Researcher: The target is a DUF3168 domain-containing protein from Jiangella: MTSVQAAFADVIDAALDDSYVVQPYPWAPDGPETGKTYVSIYRTVVTPAPNRQGARLHDLSIAVLSSISDPARADEALSDALDDVLDVLDNDPQLRGLVWSEARRTVVANYPAYEITTQVATTNNPEGS

The starting minibinder is: HVEIKRYVLPVLSYSDDLDRKVYDFVRERGYTVELIFFFVDPDGNDWYNIFVEDEDGKEVIVEILIVEVNQ

Folding the sequences together gives this model.
């Protein structure tokens, strides 16, 4: 069985080239590889969907991390990586229901990063209502 | 690489058990359902994106546009 975040990680990974490492959980590399950009996708909040019995809203955080320690080079690489990820979110038809609301500059495990706030809705199994 | 299949599903009313109709529609086509996502597009149309496996175990996304036919 595939989790919500794992399903979207697979789609995002397939849409990005192999210089991206995509993981469906909160993560930062212990020893990052040069030329790699790290993307983690994880669920942060689950709420009931309004006006739809059994439906749930899932807030997913997408963290884009640079392996580069030099601040100026990291900023340039992160800006490019963010644009790549946002282009996938905006244009890939497999991600139409995954709606992003902001990307915020942050630090994850001492790496410069962007964190993208997203939301997606699921329905329950109708036989288990 | 994930394959996409697109369908239009006419319904008489949104008040019926739409999730069941969508689930049954997908199951009747030989798919095993993993996750059911739904959303409303900017024009107000209901959509489902359903992550499934086909008979060979291949991952497929089934996109279903819901059309109410008595409106």
């Amino acid at each position: 069985m595939t989790s919500v975040q794992a399903a979207f990680a697979d789609v995002i990974d397939a849409a990005l080239d192999d210089s991206y490492v995509v993981q469906p959980y909160p993560w930062a590399p212990d020893g990052p590889e040069t030329g790699k950009t790290y993307v983690s996708i994880y669920r942060t909040v689950v709420t009931p969907a309004p006006n739809r019995q059994g439906a749930r809203l899932h807030d997913l955080s997408i963290a884009v991390l640079s392996s580069i320690s030099d601040p100026a080079r990291a900023d340039e690489a992160l800006s490019d990586a963010l644009d790549d990820v946002l282009d996938v979110l905006d244009n890939d038809p497999q991600l139409r229901g995954l709606v992003w609301s902001e990307a915020r500059r942050t630090v994850v495990a001492n790496y410069p990063a962007y964190e993208i706030t997203t939301q997606v809705a699921t329905t329950n199994n109708p036989e288990g209502s | 690489h994930v394959e996409i299949k697109r369908y239009v599903l006419p319904v008489l009313s949104y008040s019926d058990d739409l999730d069941r109709k969508v689930y049954d529609f997908v199951r009747e086509r030989g798919y095993t359902v993993e996750l059911i996502f739904f959303f409303v597009d900017p024009d107000g149309n209901d959509w489902y994106n359903i992550f499934v496996e086909d008979e060979d175990g291949k991952e497929v996304i089934v996109e279903i546009l819901i059309v109410e036919v008595n409106q």

Modeller: Every structure and binding outcome here is a computational prediction, not a measurement.

Researcher: Binder Arg27 forms a salt bridge with target Glu127, and binder Ile36 a backbone hydrogen bond with target Thr123. With Arg27→Lys and Ile36→Ala, would the complex be more or less stable?

Modeller: About equally stable, by prediction. Both interactions survive, as lysine keeps the charge and alanine the backbone, though binder Arg20 loses its bridge to target Glu127. The starting design remains the template, the best design so far.

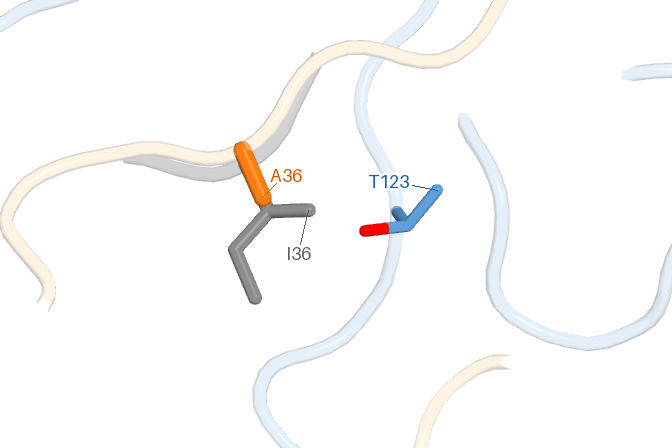
Ile36→Ala beside target Thr123, with the old side chain gray, the new one orange and the target blue. Dashes in these pictures mark polar contacts in a single prediction; a bond that most other predictions lack is treated as absent in the text.

Researcher: In the binder, Tyr23 rests on target Pro126, Phe38 on target Arg52, Ala55 and Ala121 through Thr123, and Asp46 has no steady contact. Would Tyr23→Phe, Phe38→Tyr and Asp46→Phe make it bind any differently?

Modeller: Yes, more strongly in the prediction, and this mutant becomes the template. Phe23 spreads over target Asn125 through Glu127, Tyr38 keeps the old contacts, including a backbone bond to target Ala121, and Phe46 grazes target Arg52. Binder Asp19 gains a hydrogen bond to target Thr123. Broader packing may help, but no single change can be credited.

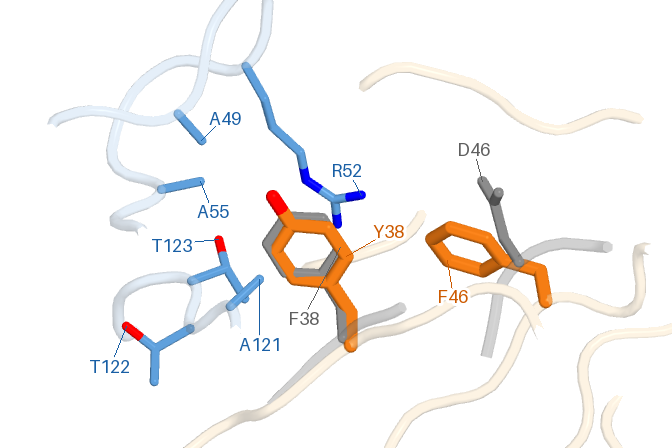
Phe38→Tyr and Asp46→Phe with target Arg52, Ala55 and Ala121 through Thr123.

Researcher: Does binding get worse or better with Pro10→Lys and Ile36→Ala? Pro10 has no steady contact, while Ile36 now lies against target Thr123 as well as bonding to it.

Modeller: Most likely neither, by prediction, so the template stays. Lys10 finds no partner, and Ala36 loses the packing but keeps the backbone bond, suggesting that this side chain matters little.

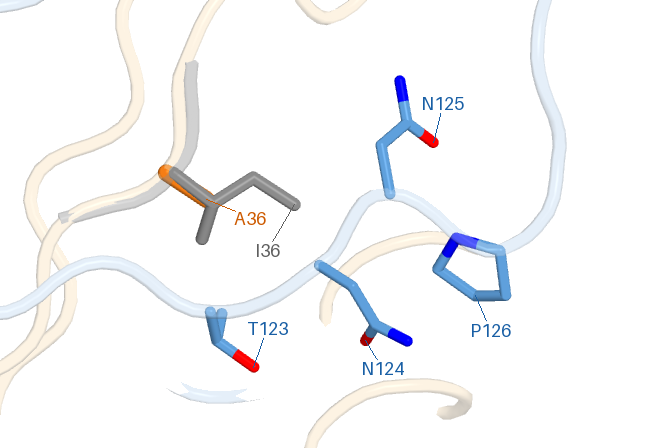
Ile36→Ala with target Thr123 through Pro126.

Researcher: Binder Phe46 brushes target Arg52, and binder Asn49 brushes target Pro93 and Gln94. Would Phe46→Ile and Asn49→His, both in the third strand, make the complex more or less stable?

Modeller: Less stable, as modelled, and both are dropped. The mutant cannot be placed reliably on the target, and such light original contacts do not explain the loss.

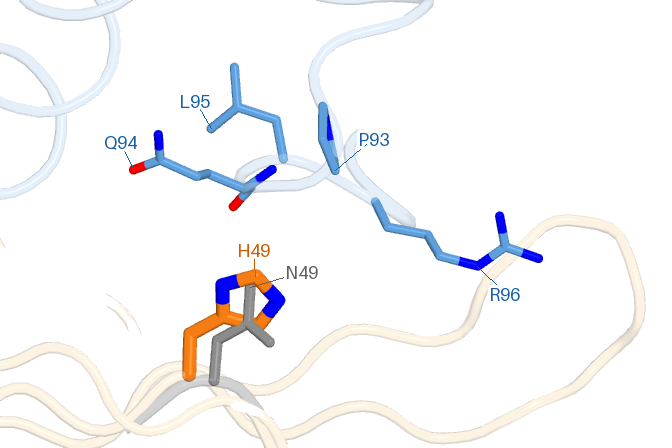
Asn49→His with target Pro93 through Arg96.

Researcher: Would Tyr14→Ile, Asp24→Arg and Glu63→Gln alter binding? Tyr14, in a loop, and Asp24, in the helix, lack steady contacts, while Glu63 just reaches target Pro93 and Gln94.

Modeller: Yes, predicted binding weakens, so the template stands. There is no trustworthy pose to show which change is responsible.

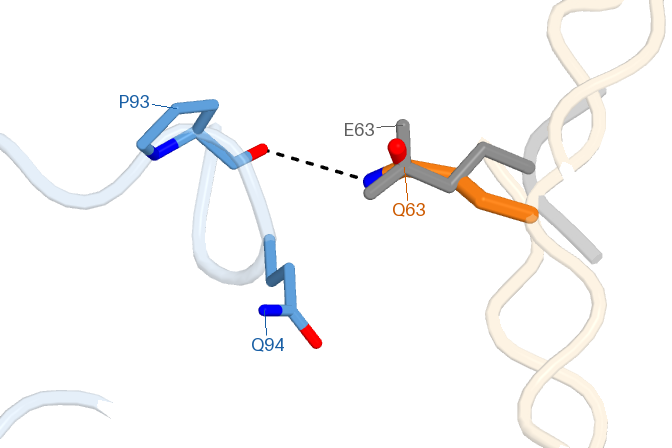
Glu63→Gln with target Pro93 and Gln94.

Researcher: Binder Arg20 leans on target Pro126, and binder Glu34 grazes target Met1. Is binding worse or better with Arg20→Val and Glu34→Ile?

Modeller: Most likely worse, the prediction says, and neither is kept. Val20 still meets target Pro126, and Ile34 meets target Thr2. Replacing two charged residues with greasy, branched ones may be the cost, especially as valine suits helices poorly.

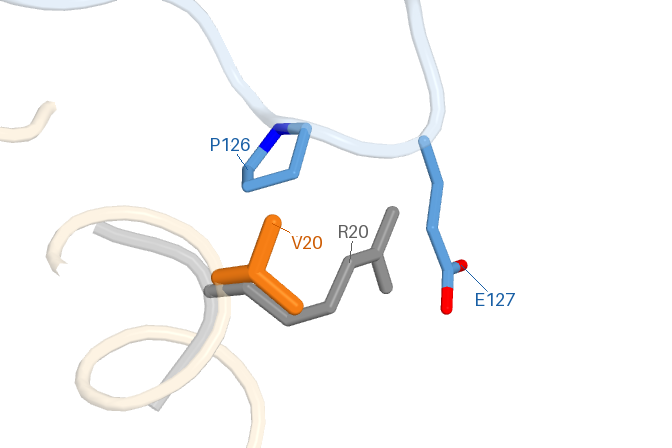
Arg20→Val with target Pro126 and Glu127.

Researcher: Binder Asp19 pairs with target Arg52 and hydrogen-bonds to target Thr123, while binder Phe51 covers target Ala7 and Val11. With Asp19→Leu and Phe51→Asn, is the complex more or less stable?

Modeller: Far less stable, as computed, with no dependable pose, so the template stays. Leucine cannot form the salt bridge, and asparagine is a small, polar match for a hydrophobic patch. Either could account for the loss.

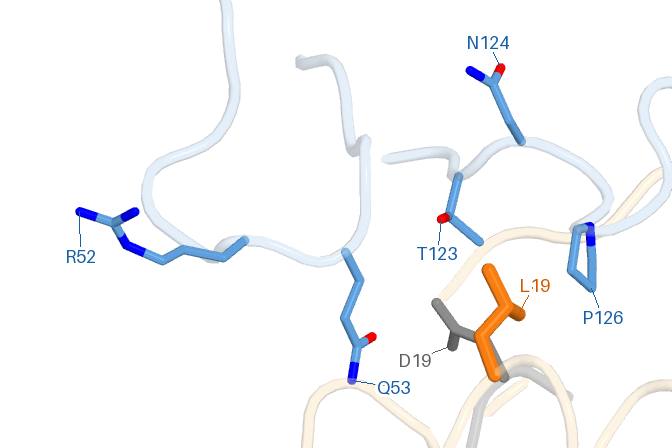
Asp19→Leu with target Arg52, Thr123 and Pro126.

Researcher: Would Tyr38→Met and Phe51→Tyr make a difference? Tyr38 sits among target Arg52, Ala55 and Ala121 through Thr123, and Phe51 against target Ala7 and Val11.

Modeller: Yes, weaker binding is expected, and the mutant is set aside. Its placement is uncertain, but methionine gives up a flat ring, and tyrosine may push a hydroxyl against nonpolar side chains.

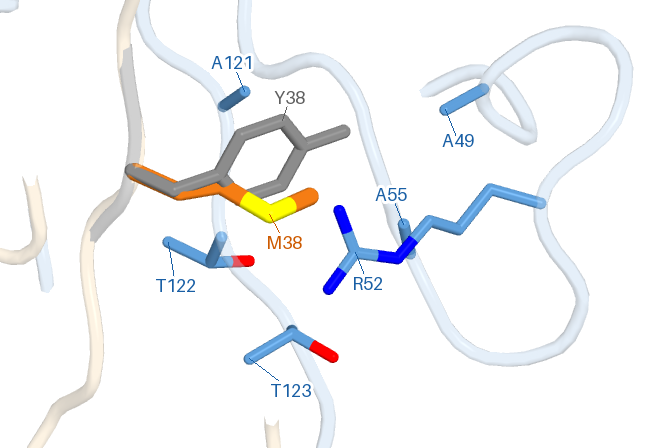
Tyr38→Met with target Arg52, Ala55 and Ala121 through Thr123.

Researcher: Take Tyr38→Val at that same site, with Asn49→His where the binder skims target Pro93 and Gln94. Worse or better?

Modeller: Most likely far worse, by prediction, and neither is kept. No reliable pose emerges. Valine is probably too short to replace the ring, although His49 also appears in an earlier losing mutant.

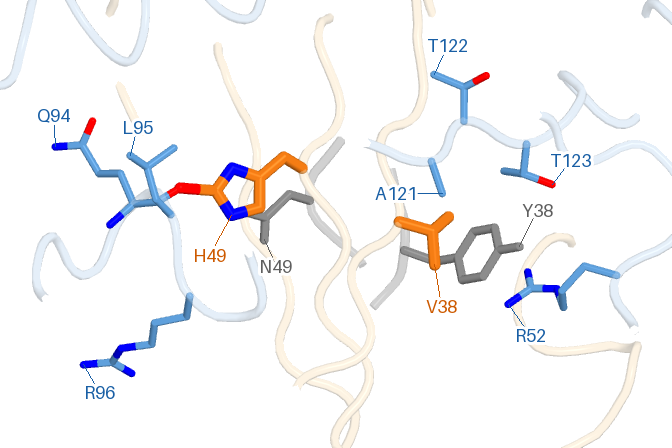
Tyr38→Val and Asn49→His with target Arg52, Gln94 through Arg96 and Ala121 through Thr123.

Researcher: Binder Arg20 touches target Pro126, and binder Tyr38 lies by target Arg52 and Ala55. Would Arg20→Ile and Tyr38→Trp leave the complex more or less stable?

Modeller: Far less stable in the model, with no convincing placement, so the template holds. Tryptophan may be too bulky, though losing Arg20 could contribute.

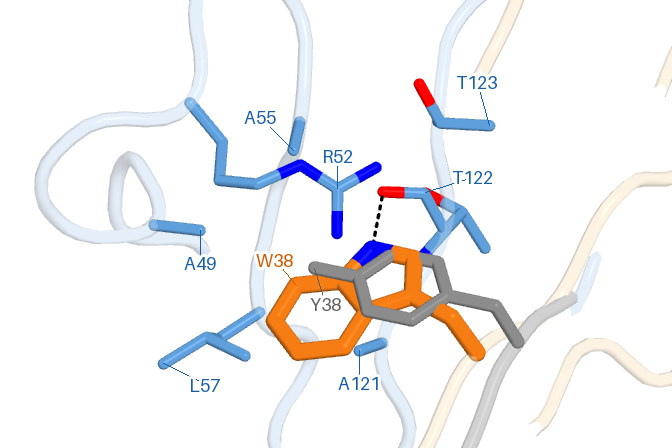
Tyr38→Trp with target Arg52, Ala55, Leu57 and Ala121.

Researcher: Would binding differ from the template's with Tyr38→Trp in that niche plus Asp41→Gln? Asp41 has no steady target contact.

Modeller: Yes, it is predicted to be far weaker, again without a reliable pose, and both are dropped. Two large losses sharing tryptophan suggest that it fits poorly, though neither isolates it.

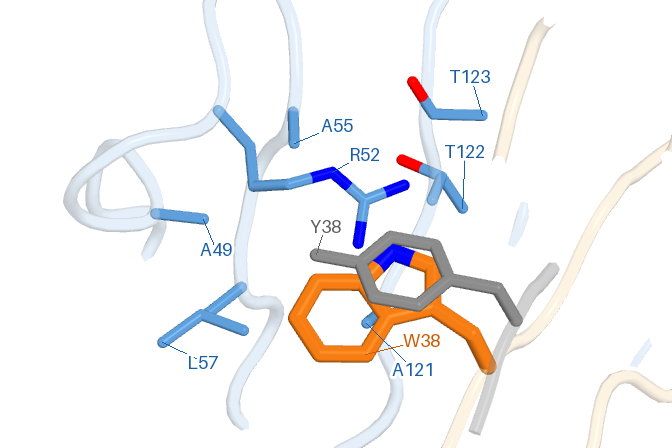
Tyr38→Trp with target Ala49, Arg52, Ala55 and Leu57.

Researcher: Binder Ile4, in the first strand, touches target Gln94, while binder Glu59, in the fourth, has no steady partner. Is binding worse or better with Ile4→Val and Glu59→Pro?

Modeller: Probably neither, as computed, so the template is unchanged. Val4 still reaches target Gln94, and Pro59 makes no lasting contact.

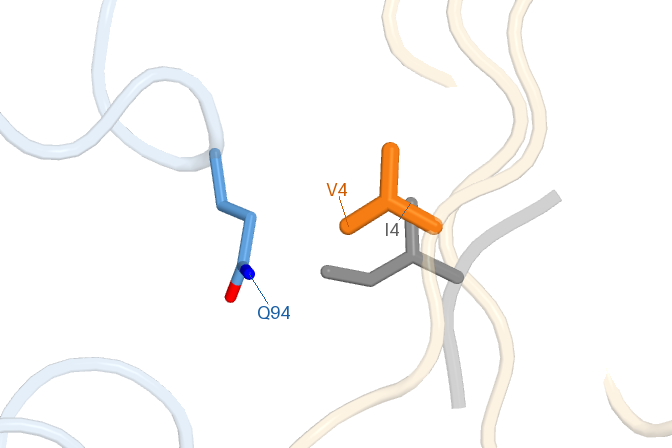
Ile4→Val with target Gln94.

Researcher: Binder Leu35 rests against target Val4, and binder Ile61 against target Gln94. Would Leu35→Arg and Ile61→Lys make the complex more or less stable?

Modeller: Far less stable, by prediction, and neither is kept. The pose is unresolved, but both put positive charges where hydrophobic side chains were packed, and burying charge is probably costly.

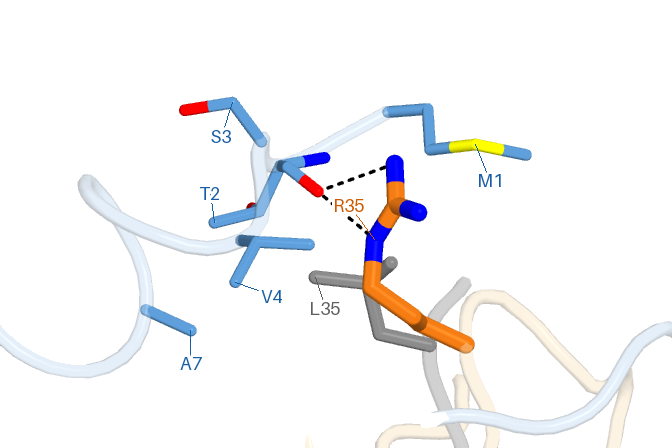
Leu35→Arg with target Met1 through Val4 and Ala7.

Researcher: Would Ile4→Val alone, at the contact with target Gln94, alter binding?

Modeller: Yes, predicted binding strengthens, and this becomes the template. Binder Val4 touches the same residue, so the contacts do not explain the gain. Glu59→Pro may have masked it earlier.

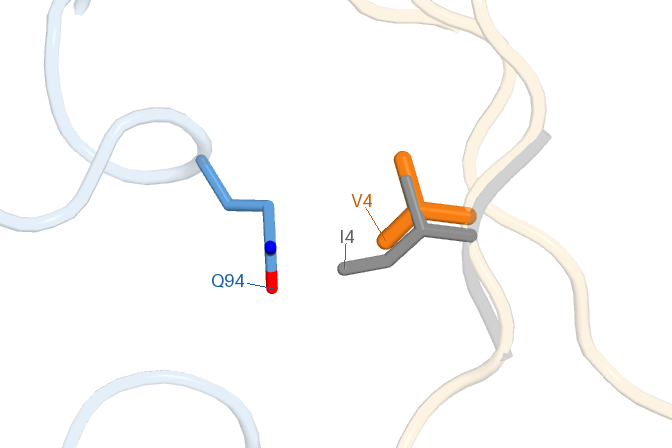
Ile4→Val beside target Gln94.

Researcher: Binder Ile36 touches and bonds to target Thr123, and binder Ile61 lies against target Gln94. Worse or better with Ile36→Ala and Ile61→Thr?

Modeller: Most likely better, as modelled, and both enter the template. Ala36 keeps the backbone bond, while Thr61 retains the packing and adds a hydrogen bond to target Gln94. That polar match is a plausible cause, since earlier Ala36 mutants make no difference, but it is not isolated. Binder Val2 also replaces binder Val4 against that glutamine.

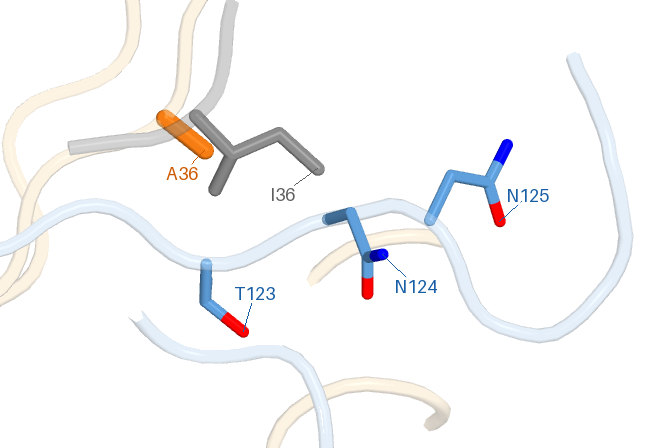
Ile36→Ala with target Thr123 through Asn125.

Researcher: Binder Tyr38 occupies its niche beside target Arg52, and binder Tyr48 hydrogen-bonds to that arginine. With Tyr38→Ala and Tyr48→Thr, is the complex more or less stable?

Modeller: Far less stable in the prediction, with no credible pose, so the template stays. Removing both rings probably strips away much of the packing and bonding around target Arg52.

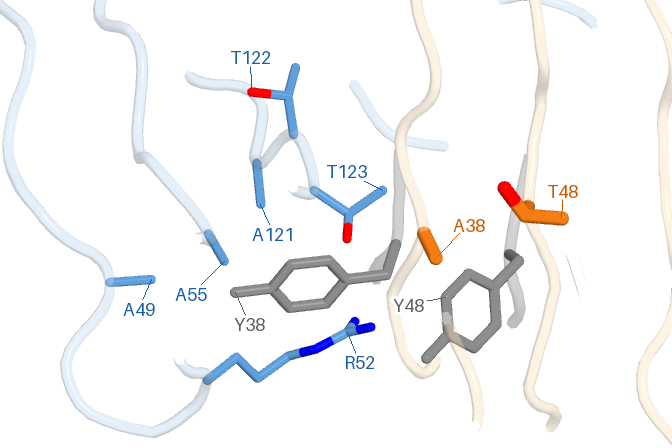
Tyr38→Ala and Tyr48→Thr with target Arg52, Ala55 and Ala121 through Thr123.

Researcher: Binder Asp24 has no steady contact, and binder Glu63 now forms a salt bridge with target Arg96. Would Asp24→Arg and Glu63→Gln alter binding?

Modeller: Yes, it is predicted to strengthen, and both are kept. Arg24 has no steady partner, Gln63 trades the bridge for a hydrogen bond to the backbone of target Pro93, and binder Asn49 gains one to the backbone of target Arg96. Neutral amides may suit this loop. The earlier loss with this pair may reflect Tyr14→Ile, though the template also differs.

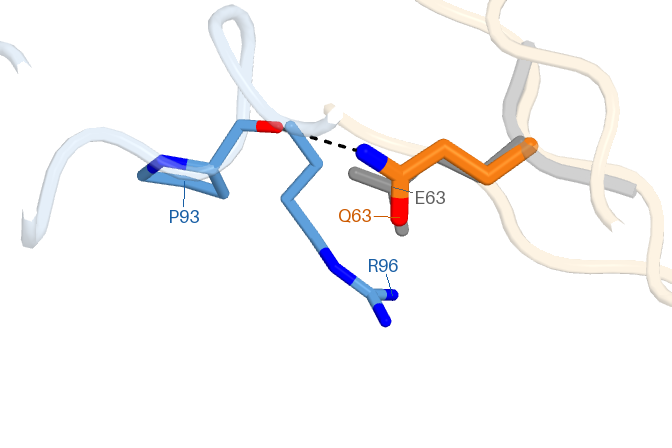
Glu63→Gln with target Pro93 and Arg96.

Researcher: Which design is best overall?

Modeller: That last mutant, which has a confidently modelled interface and is predicted to bind far better than the start. It carries Ile4→Val, Tyr23→Phe, Asp24→Arg, Ile36→Ala, Phe38→Tyr, Asp46→Phe, Ile61→Thr and Glu63→Gln.

Its sequence is: HVEVKRYVLPVLSYSDDLDRKVFRFVRERGYTVELAFYFVDPDGNFWYNIFVEDEDGKEVTVQILIVEVNQ

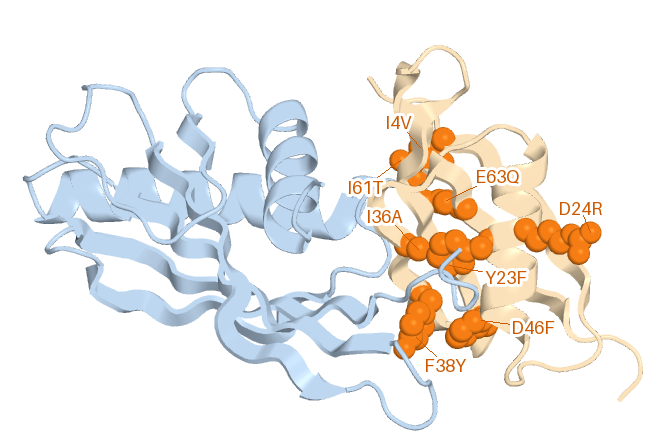
The whole final complex, with the target pale blue, the binder pale orange and side chains that differ from the start as orange spheres.

Researcher: What does this target want from a binder?

Modeller: The predictions favor a binder strand whose positions 36 and 38 pair with the backbone of target Thr123 and Ala121. Alanine suffices at 36, whereas 38 appears to need tyrosine or phenylalanine. Hydrophobic binder residues Leu35, Phe37 and Phe51 cover the target helix around Phe8.

Around that core, they favor binder Asp19 and Tyr48 as partners for target Arg52, and binder Phe23 along the target loop from Thr123 to Asn125. The target loop from Pro93 to Arg96 suits a compact valine at binder position 4 and neutral hydrogen-bonding side chains at 49, 61 and 63.

They disfavor a nonaromatic or larger residue at 38, positive charges at 35 and 61, more polar residues at 51, histidine at 49, and hydrophobic replacements at 19 and 20. Each of these warnings comes from combined changes, so the individual blame remains uncertain.